# Designing a minibinder for a bacterial FAS1 domain-containing protein

The target is a FAS1 domain-containing protein from bacteria, or possibly one domain of it.

Target sequence: MIKATNYNILFFTLLMSTMGFAQKYTKTDSSEIARKWNKTTFYSSKSFAENIAEVPNFTILKKNLELGLSGKAIEDEEMVTVFAMTNNGYEELQSVKDSIFDITVAANRLAIIKYHVIPGRVDSHSIKKAVERTGGIAYFSTLQGVKLGAKEENGELYLVDSLGNTSMISATDFYHKNGIFHIVEGFVLPN

Starting minibinder: MVDLSKMSPDEVIDYIKNMGLPKDIDPAEHVRELVKSAPEAVKEDIYDLHNELVIAAGAAKKQ

The two are predicted to dock like this:
Amino acid sequence: MIKATNYNILFFTLLMSTMGFAQKYTKTDSSEIARKWNKTTFYSSKSFAENIAEVPNFTILKKNLELGLSGKAIEDEEMVTVFAMTNNGYEELQSVKDSIFDITVAANRLAIIKYHVIPGRVDSHSIKKAVERTGGIAYFSTLQGVKLGAKEENGELYLVDSLGNTSMISATDFYHKNGIFHIVEGFVLPN
Amino acid sequence: MVDLSKMSPDEVIDYIKNMGLPKDIDPAEHVRELVKSAPEAVKEDIYDLHNELVIAAGAAKKQ
Repeated sequence: MIKATNYNILFFTLLMSTMGFAQKYTKTDSSEIARKWNKTTFYSSKSFAENIAEVPNFTILKKNLELGLSGKAIEDEEMVTVFAMTNNGYEELQSVKDSIFDITVAANRLAIIKYHVIPGRVDSHSIKKAVERTGGIAYFSTLQGVKLGAKEENGELYLVDSLGNTSMISATDFYHKNGIFHIVEGFVLPN
Repeated sequence: MVDLSKMSPDEVIDYIKNMGLPKDIDPAEHVRELVKSAPEAVKEDIYDLHNELVIAAGAAKKQ
């Protein structure tokens, strides 16, 4: 039985390639992908948390994932894209004395992590295309609930929040067991 | 809720396009629910479609 629901139909544009959809539906993903970043190698066979566990640039993120159920929230998703904030990003956030987002509060730490996680596998090519199609900021839904923006300036991709904070996407297209992740150098907040 | 597990991939995509983005629930939670009930072969395309709908909704609100 089909339930009546409220629809927000924003598109009347006919989608083109139905043949491309059919090929996408076949999953043949047994091969491991390994990619080097600095002195670290990331593996598609590892969870996100496992990939960053021994990386000195992510010690704050690692600690925050271990507190509460933050790491489980990522691992329980079928497929996600994670924007992994480096220690530099956390340190910049902590240096803002009048920040409305106190990271000593556990709920705020979880909210920041969830704000950096979007549904599906969104690689750098897809982000660039989305920014180009919008001509400005491309918005994505997040596990936190508040939309996250992306933009391009001077050939670099940035995350942007509603407060005007930006975070450079410094390295892209690393794989984990249930998706993809990118490395970001600043902070963005779900407000 | 419609049983997506008994639909072909094309039927699932058409169903989601016609439904659009929900107004009453969190979009990320909504797509999680759709993916849970969908055939494995179409799950990635459901995420792609969801993200396209969100991007388009954000672009339409430009002032």

Every structure and binding effect described here is a computed prediction, and nothing has been measured.

## The third helix and a nearby loop

What happens when the binder takes D24L and N51D together? Its Asp24 lies in a loop with no lasting target contact, while Asn51, on the third helix, hydrogen-bonds to the backbone of the target's Pro119.

The variant is much less likely to bind, by the model, and has no reliable placement. Aspartate cannot donate a hydrogen bond as asparagine does, which may be the problem, but this step does not separate the replacements. The starting design remains the parent sequence, the best so far and the basis for the next step.

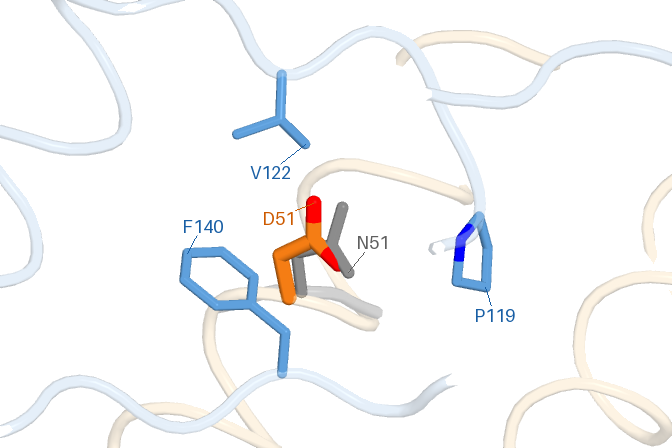
N51D beside target Pro119, Val122 and Phe140, with the old side chain in gray, the new one in orange and target residues in blue. Only one of the repeated predictions is pictured each time, with dashes for its possible hydrogen bonds; the text counts only contacts that most of the models share.

How does A41I fare, given that the binder's Ala41, early in the third helix, makes no steady contact with the target?

The model finds binding far less likely and cannot settle on a pose, so alanine stays. The contacts do not explain this, though a bulky, branched side chain might disturb the helix or its packing.

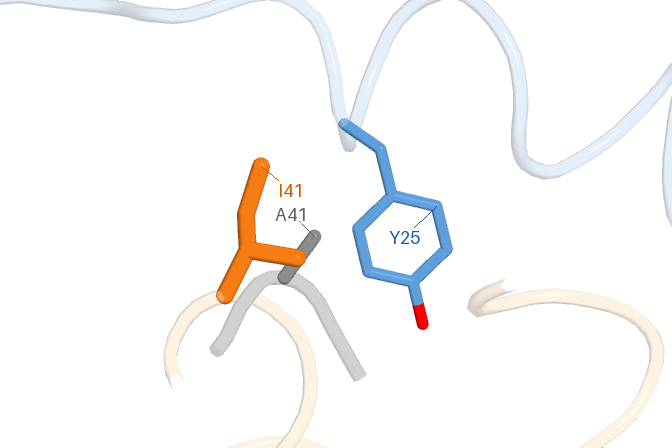
A41I with the target's Tyr25.

What does G58E do near the far end of that helix, where the binder's Gly58 only grazes the target's Tyr139?

This design is more likely to bind, by the model, and becomes the parent sequence. Glu58 rests against the target's Tyr139 and Lys147. The binder's Lys62 also reaches Tyr139, while its Ile55 loses touch with the target's Ala130. Glutamate probably helps by filling empty space near a positive charge, and it suits a helix better than glycine does.

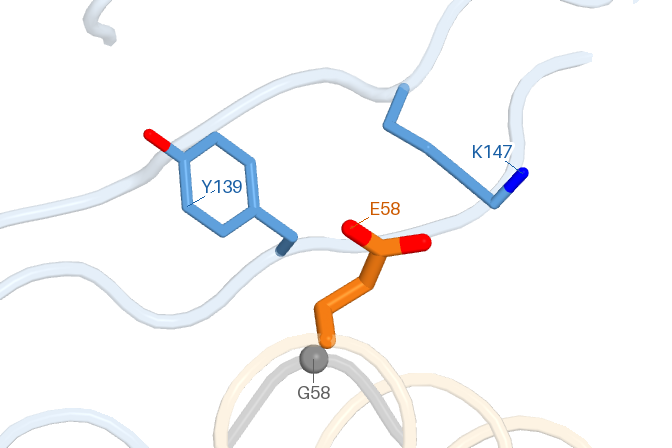
G58E with the target's Tyr139 and Lys147.

What follows from H50S, when the binder's His50, midway along the helix, hydrogen-bonds to the target's Ser141?

Predicted binding becomes much less likely, and the replacement is dropped. No dependable pose emerges. Serine can form hydrogen bonds, but it may be too short to fill the space that histidine occupies.

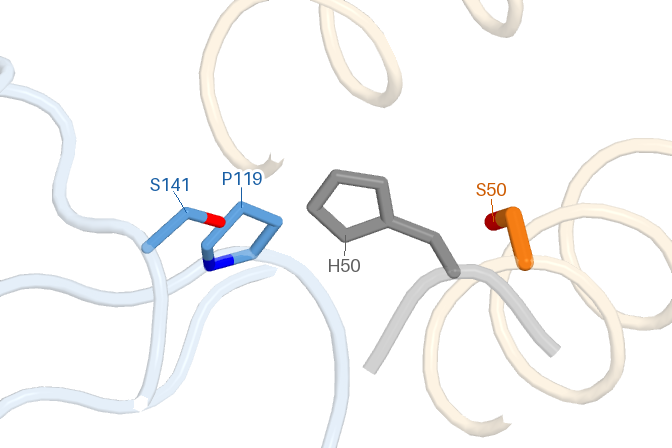
H50S with the target's Pro119 and Ser141.

And what of H50F with I55N? In the parent sequence, His50 bonds to the target's Ser141 and Ile55 leans on its Phe140.

The pair is less likely to bind, by the model, and is set aside. Phe50 finds no stable partner, while Asn55 touches the target's Tyr139 and hydrogen-bonds to its backbone. The binder's second helix gains contacts, but Glu44, Asn51 and Val54 lose theirs with the target's Met79, Pro119 and Phe140, respectively. The new contacts apparently fail to compensate, and either replacement could be responsible.

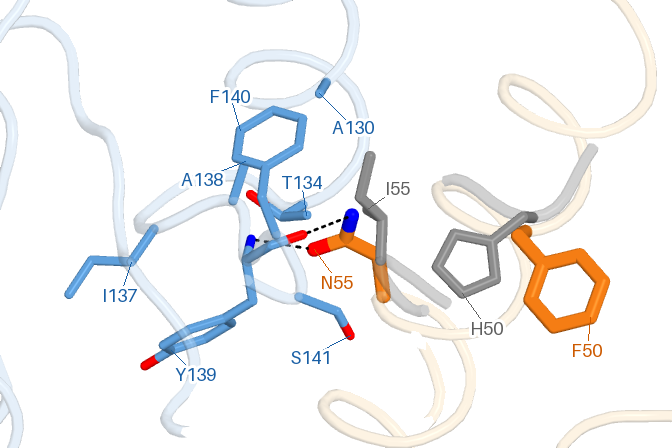
I55N and H50F with target residues including Tyr139, Phe140 and Ser141.

How do L49V and K62R compare with the parent sequence? The binder's Leu49 has no regular target partner, and Lys62, at the helix tip, lies against the target's Tyr139.

By the model, binding is more likely, and both are carried forward. Val49 stays out of the interface and Arg62 keeps the Tyr139 contact. The binder's Glu58 now forms a salt bridge with the target's Lys147, and its Ala28 meets the target's Leu143. Arginine's flat, charged group may suit the aromatic ring, although neither replacement can be credited alone.

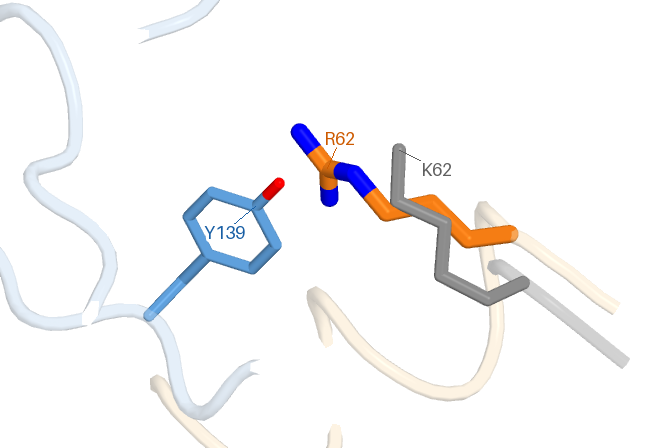
K62R with the target's Tyr139.

## Facing the target's Met79 and Phe140

What does Y47K do at the center of the interface? The binder's Tyr47 nestles against the target's Met79, Pro119 and Gly120 and hydrogen-bonds to the Met79 backbone.

The model rates the variant far less likely to bind, so it is discarded. It has no trustworthy pose. A flexible, charged lysine probably cannot cover this largely nonpolar patch as a broad ring does.

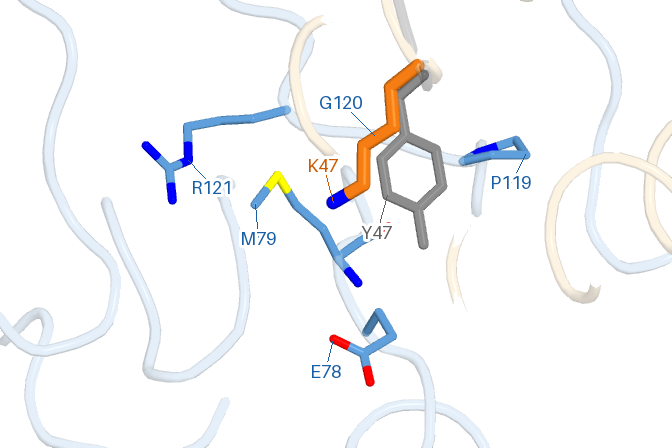
Y47K with the target's Glu78, Met79, Pro119, Gly120 and Arg121.

What about Y47F, which removes the hydroxyl from the same ring lying on the target's Met79, Pro119 and Gly120?

This variant is about as likely to bind as the parent sequence, by the model, and tyrosine stays. Phe47 covers the same residues plus the target's Glu78, without the hydrogen bond. Elsewhere, the binder's Arg32 takes over from Ala28 at the target's Leu143, and the Glu58 salt bridge lapses. Together, the two steps suggest that the ring matters much more than its hydroxyl.

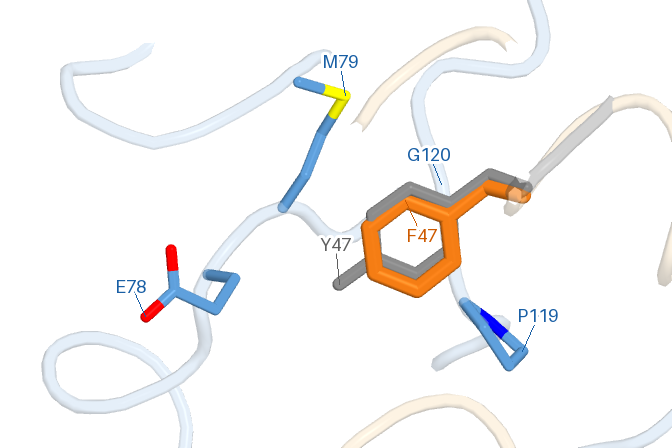
Y47F with the target's Glu78, Met79, Pro119 and Gly120.

How does I55F fare where the binder's Ile55 sits against the target's Phe140?

The design is less likely to bind, by the model, and isoleucine is retained. Phe55 touches the target's Ala130, Arg133, Thr134 and Ala138 but leaves Phe140. The larger ring seems to trade a close fit for a broader, less useful one.

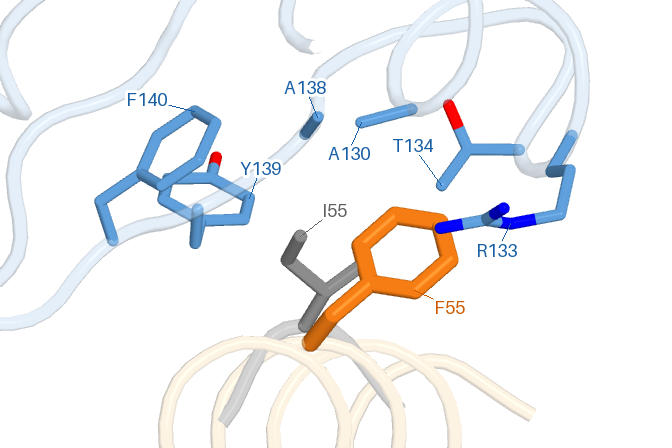
I55F with target residues including Ala130, Arg133, Thr134, Ala138 and Phe140.

## The edges of the third helix

What comes of two charge reversals, D45K and R62D? The binder's Asp45 has no persistent target contact, while Arg62 touches the target's Tyr139.

The predicted likelihood of binding hardly moves, and the parent sequence stands. Neither new residue engages the target. The Tyr139 contact from position 62 therefore looks dispensable, unless the two effects cancel.

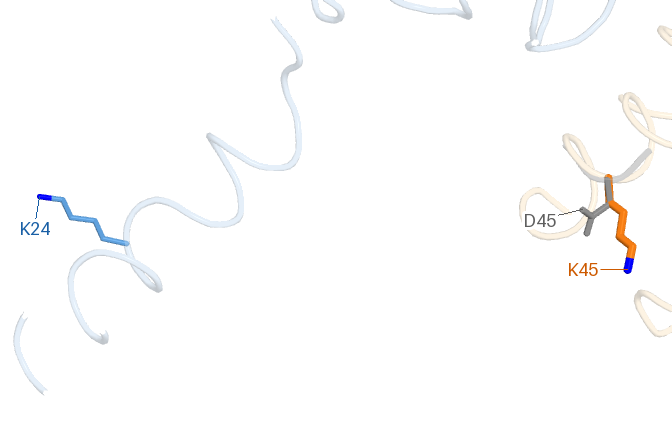
D45K with the target's Lys24.

What effect does D48E have? The binder's Asp48 forms a salt bridge with the target's Lys24 in the starting design, but has no steady partner in the current parent sequence.

Binding is about equally likely, by the model, and the replacement is not kept. Glu48 also lacks a lasting contact, so the longer reach appears to add nothing.

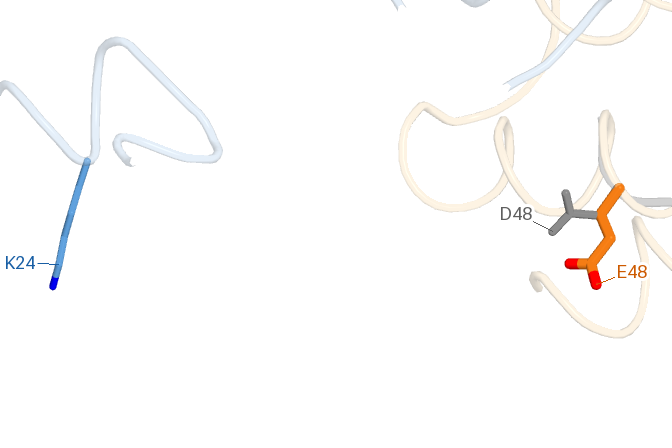
D48E with the target's Lys24.

What happens with V12I and D48A, when neither Val12, in the binder's first helix, nor Asp48 holds on to the target?

The model judges this design more likely to bind, and it becomes the parent sequence. Neither new residue touches the target. The binder even loses the hydrogen bonds from Tyr47 and His50, along with Ala28's contact with the target's Leu143, so contacts do not explain the gain. Isoleucine might improve internal packing, or alanine might steady the helix. The result also suggests that His50 offers more than its hydrogen bond.

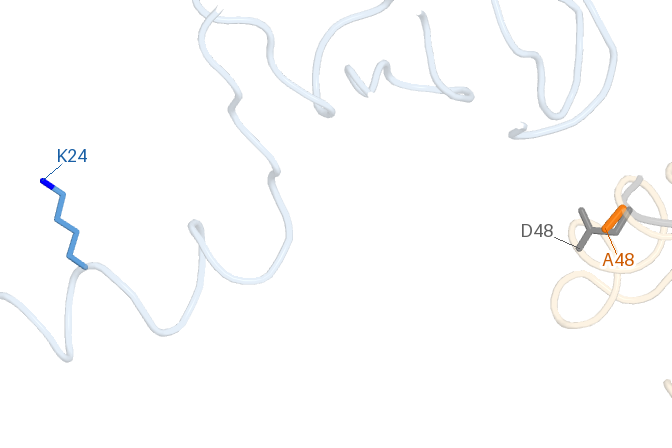
D48A with the target's Lys24.

## The second helix and the flanking contacts

How does the binder respond to V31A with K43N? Its Val31, on the second helix, rests on the target's Pro119, and Lys43, on the third, forms a salt bridge with the target's Glu78.

The variant is much less likely to bind, by the model, and is dropped. Both contacts vanish and the binder shifts position. Its Arg32 loses a salt bridge to the target's Glu77, and its Val35 leaves Glu78. Removing nonpolar bulk and positive charge together probably loosens this whole side, though their shares are unknown.

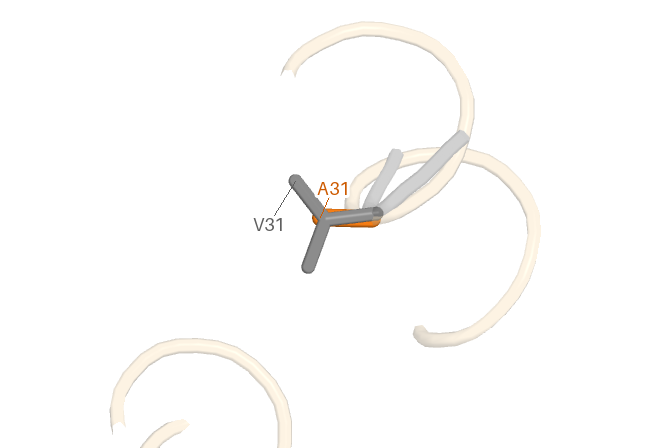
V31A, with no target residue near enough to be drawn.

What does V31F do alone, putting a larger side chain where the binder's Val31 meets the target's Pro119?

Binding is far less likely in the model, so valine remains. The pose moves and Phe31 has no stable target contact, although the binder's His50 regains its bond to the target's Ser141 and Asn51 reaches Phe140. This site seems to need a close match in size, which the ring exceeds.

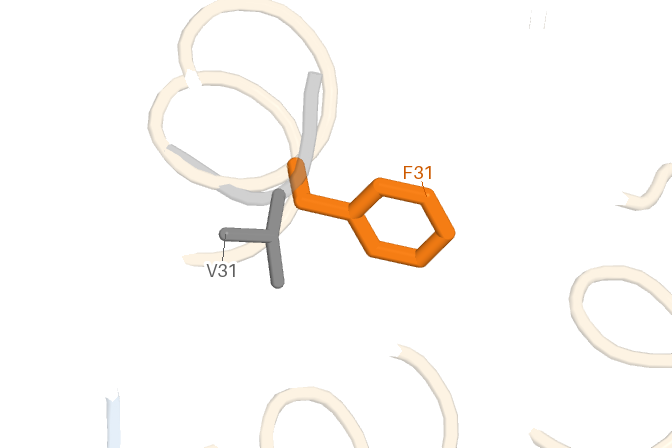
V31F, with no target residue within drawing range.

What results from K43E with R62M? The binder's Lys43 pairs with the target's Glu78, and Arg62 lies on its Tyr139.

By the model, this pair is much less likely to bind, and it is not adopted. No convincing pose is found. Since position 62 tolerates aspartate in an earlier pair, the likelier cause is Glu43, which would put a negative charge opposite Glu78.

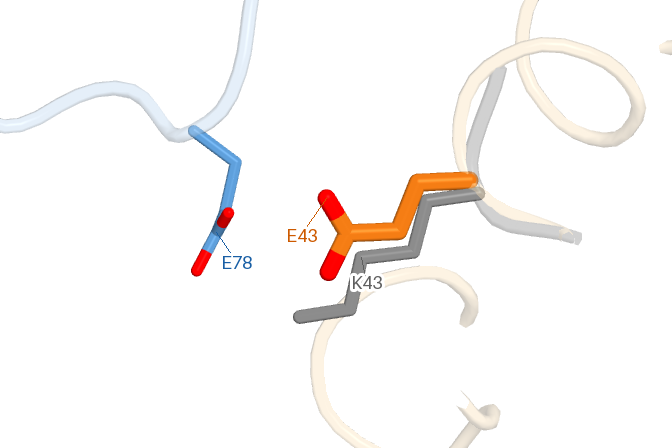
K43E with the target's Glu78.

How do A28D and E58K fare? The binder's Ala28, on the second helix, brushes the target's Pro119 and Ser141 to Leu143. Its Glu58 touches the target's Tyr139 and forms a salt bridge with Lys147.

The model makes binding far less likely, leaving the parent sequence unchanged. The variant cannot be placed with confidence. Lys58 may repel Lys147, and Asp28 may push a charge into a tight, partly nonpolar space; either could be enough.

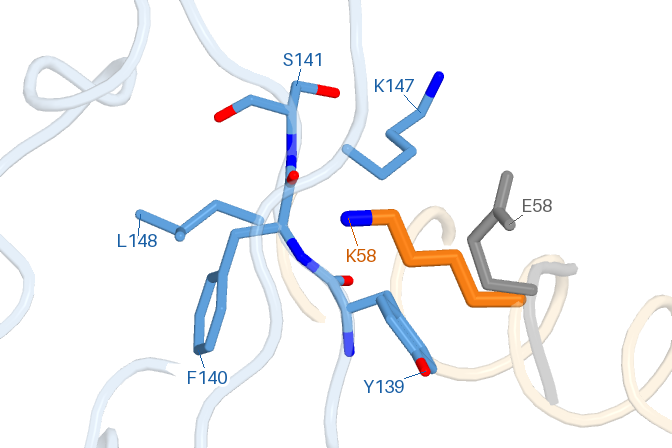
E58K with target residues including Tyr139 and Lys147.

What do D26N and K43R bring? The binder's loop residue Asp26 lightly touches the target's Thr142 and Gly145, while Lys43 pairs with its Glu78.

The design is about as likely to bind, by the model, and neither replacement is kept. Asn26 hydrogen-bonds to the backbone of the target's Thr142 and Leu143 and contacts Gly145. Arg43 preserves the salt bridge and also lies against Glu78, and the binder's Ala28 and Arg32 gain contacts. Arginine seems an adequate substitute for lysine, while the new hydrogen bonds may only repay the cost of displacing water.

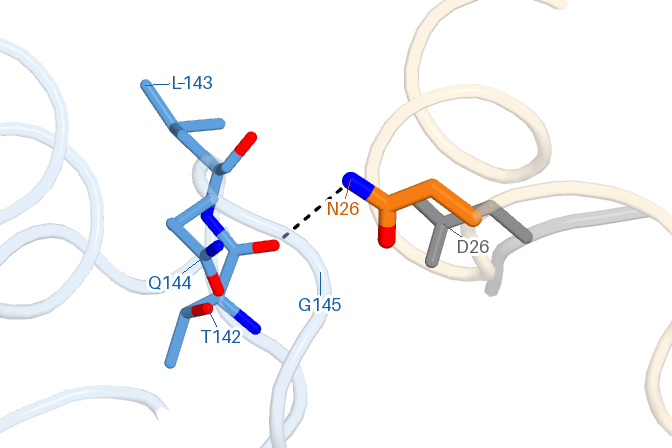
D26N with the target's Thr142, Leu143, Gln144 and Gly145.

What happens with I55M and R62K, where the binder's Ile55 meets the target's Phe140 and Arg62 meets its Tyr139?

This variant is less likely to bind, by the model, and is set aside. Met55 keeps Phe140 and adds the target's Ala130, while Lys62 keeps Tyr139. The binder also gains contacts with the target's Ser141 and Leu143, so the contacts do not account for the decline. Methionine's flexibility may be a cost compared with compact isoleucine, but the return to lysine could contribute too.

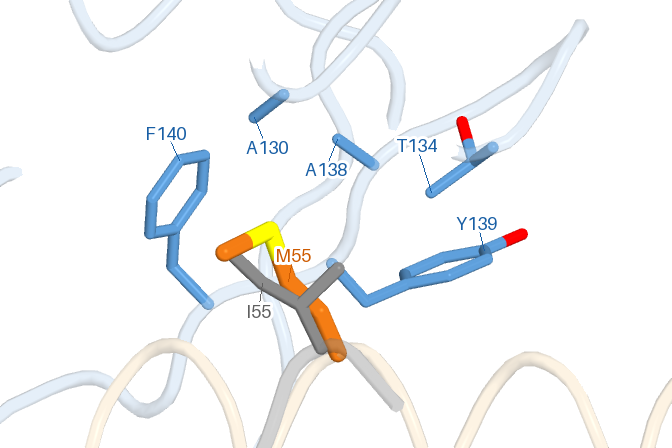
I55M with target residues including Ala130 and Phe140.

## What the target wants from a binder

The best design overall carries V12I, D48A, L49V, G58E and K62R. By the model, it is far more likely to bind than the starting design, and its interface is predicted with confidence.

Final sequence: MVDLSKMSPDEIIDYIKNMGLPKDIDPAEHVRELVKSAPEAVKEDIYAVHNELVIAAEAAKRQ

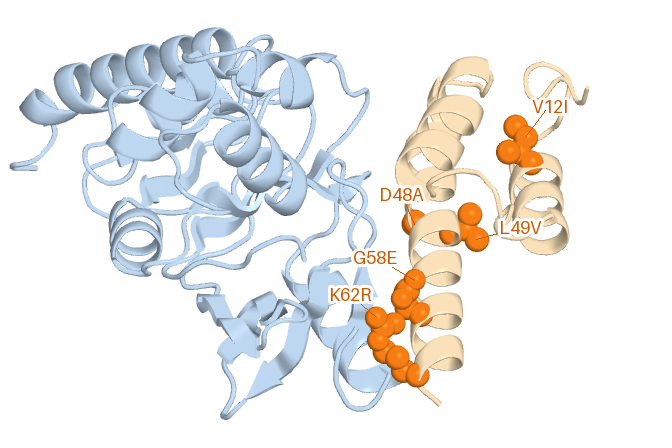
The final complex, with the target in pale blue, the binder in pale orange and side chains that differ from the start as orange spheres.

At the center, the predictions favor an aromatic ring at binder position 47, over the target's Met79, Pro119 and Gly120. They favor compact, branched nonpolar side chains on either side: Val31 against the target's Pro119 and Ile55 against its Phe140. The binder's His50 is worth keeping, as is Asn51 with its backbone hydrogen bond, although Asn51 is changed only in a pair.

Around this center, the predictions favor complementary charges: lysine or arginine at binder position 43 for the target's Glu78, and glutamate at 58 for its Lys147 and Tyr139. The binder's Arg32 and Glu44 also form salt bridges, with the target's Glu77 and Arg121, but are never varied. Position 62 appears more tolerant, and position 48 needs no acid.

The predictions weigh against extra bulk at binder positions 31, 41 and 55, lysine at 47 and serine at 50. From paired replacements, they also suggest avoiding like charges opposite the target's Glu78 and Lys147. Throughout, they favor side chains that fit their site over those that merely add contacts.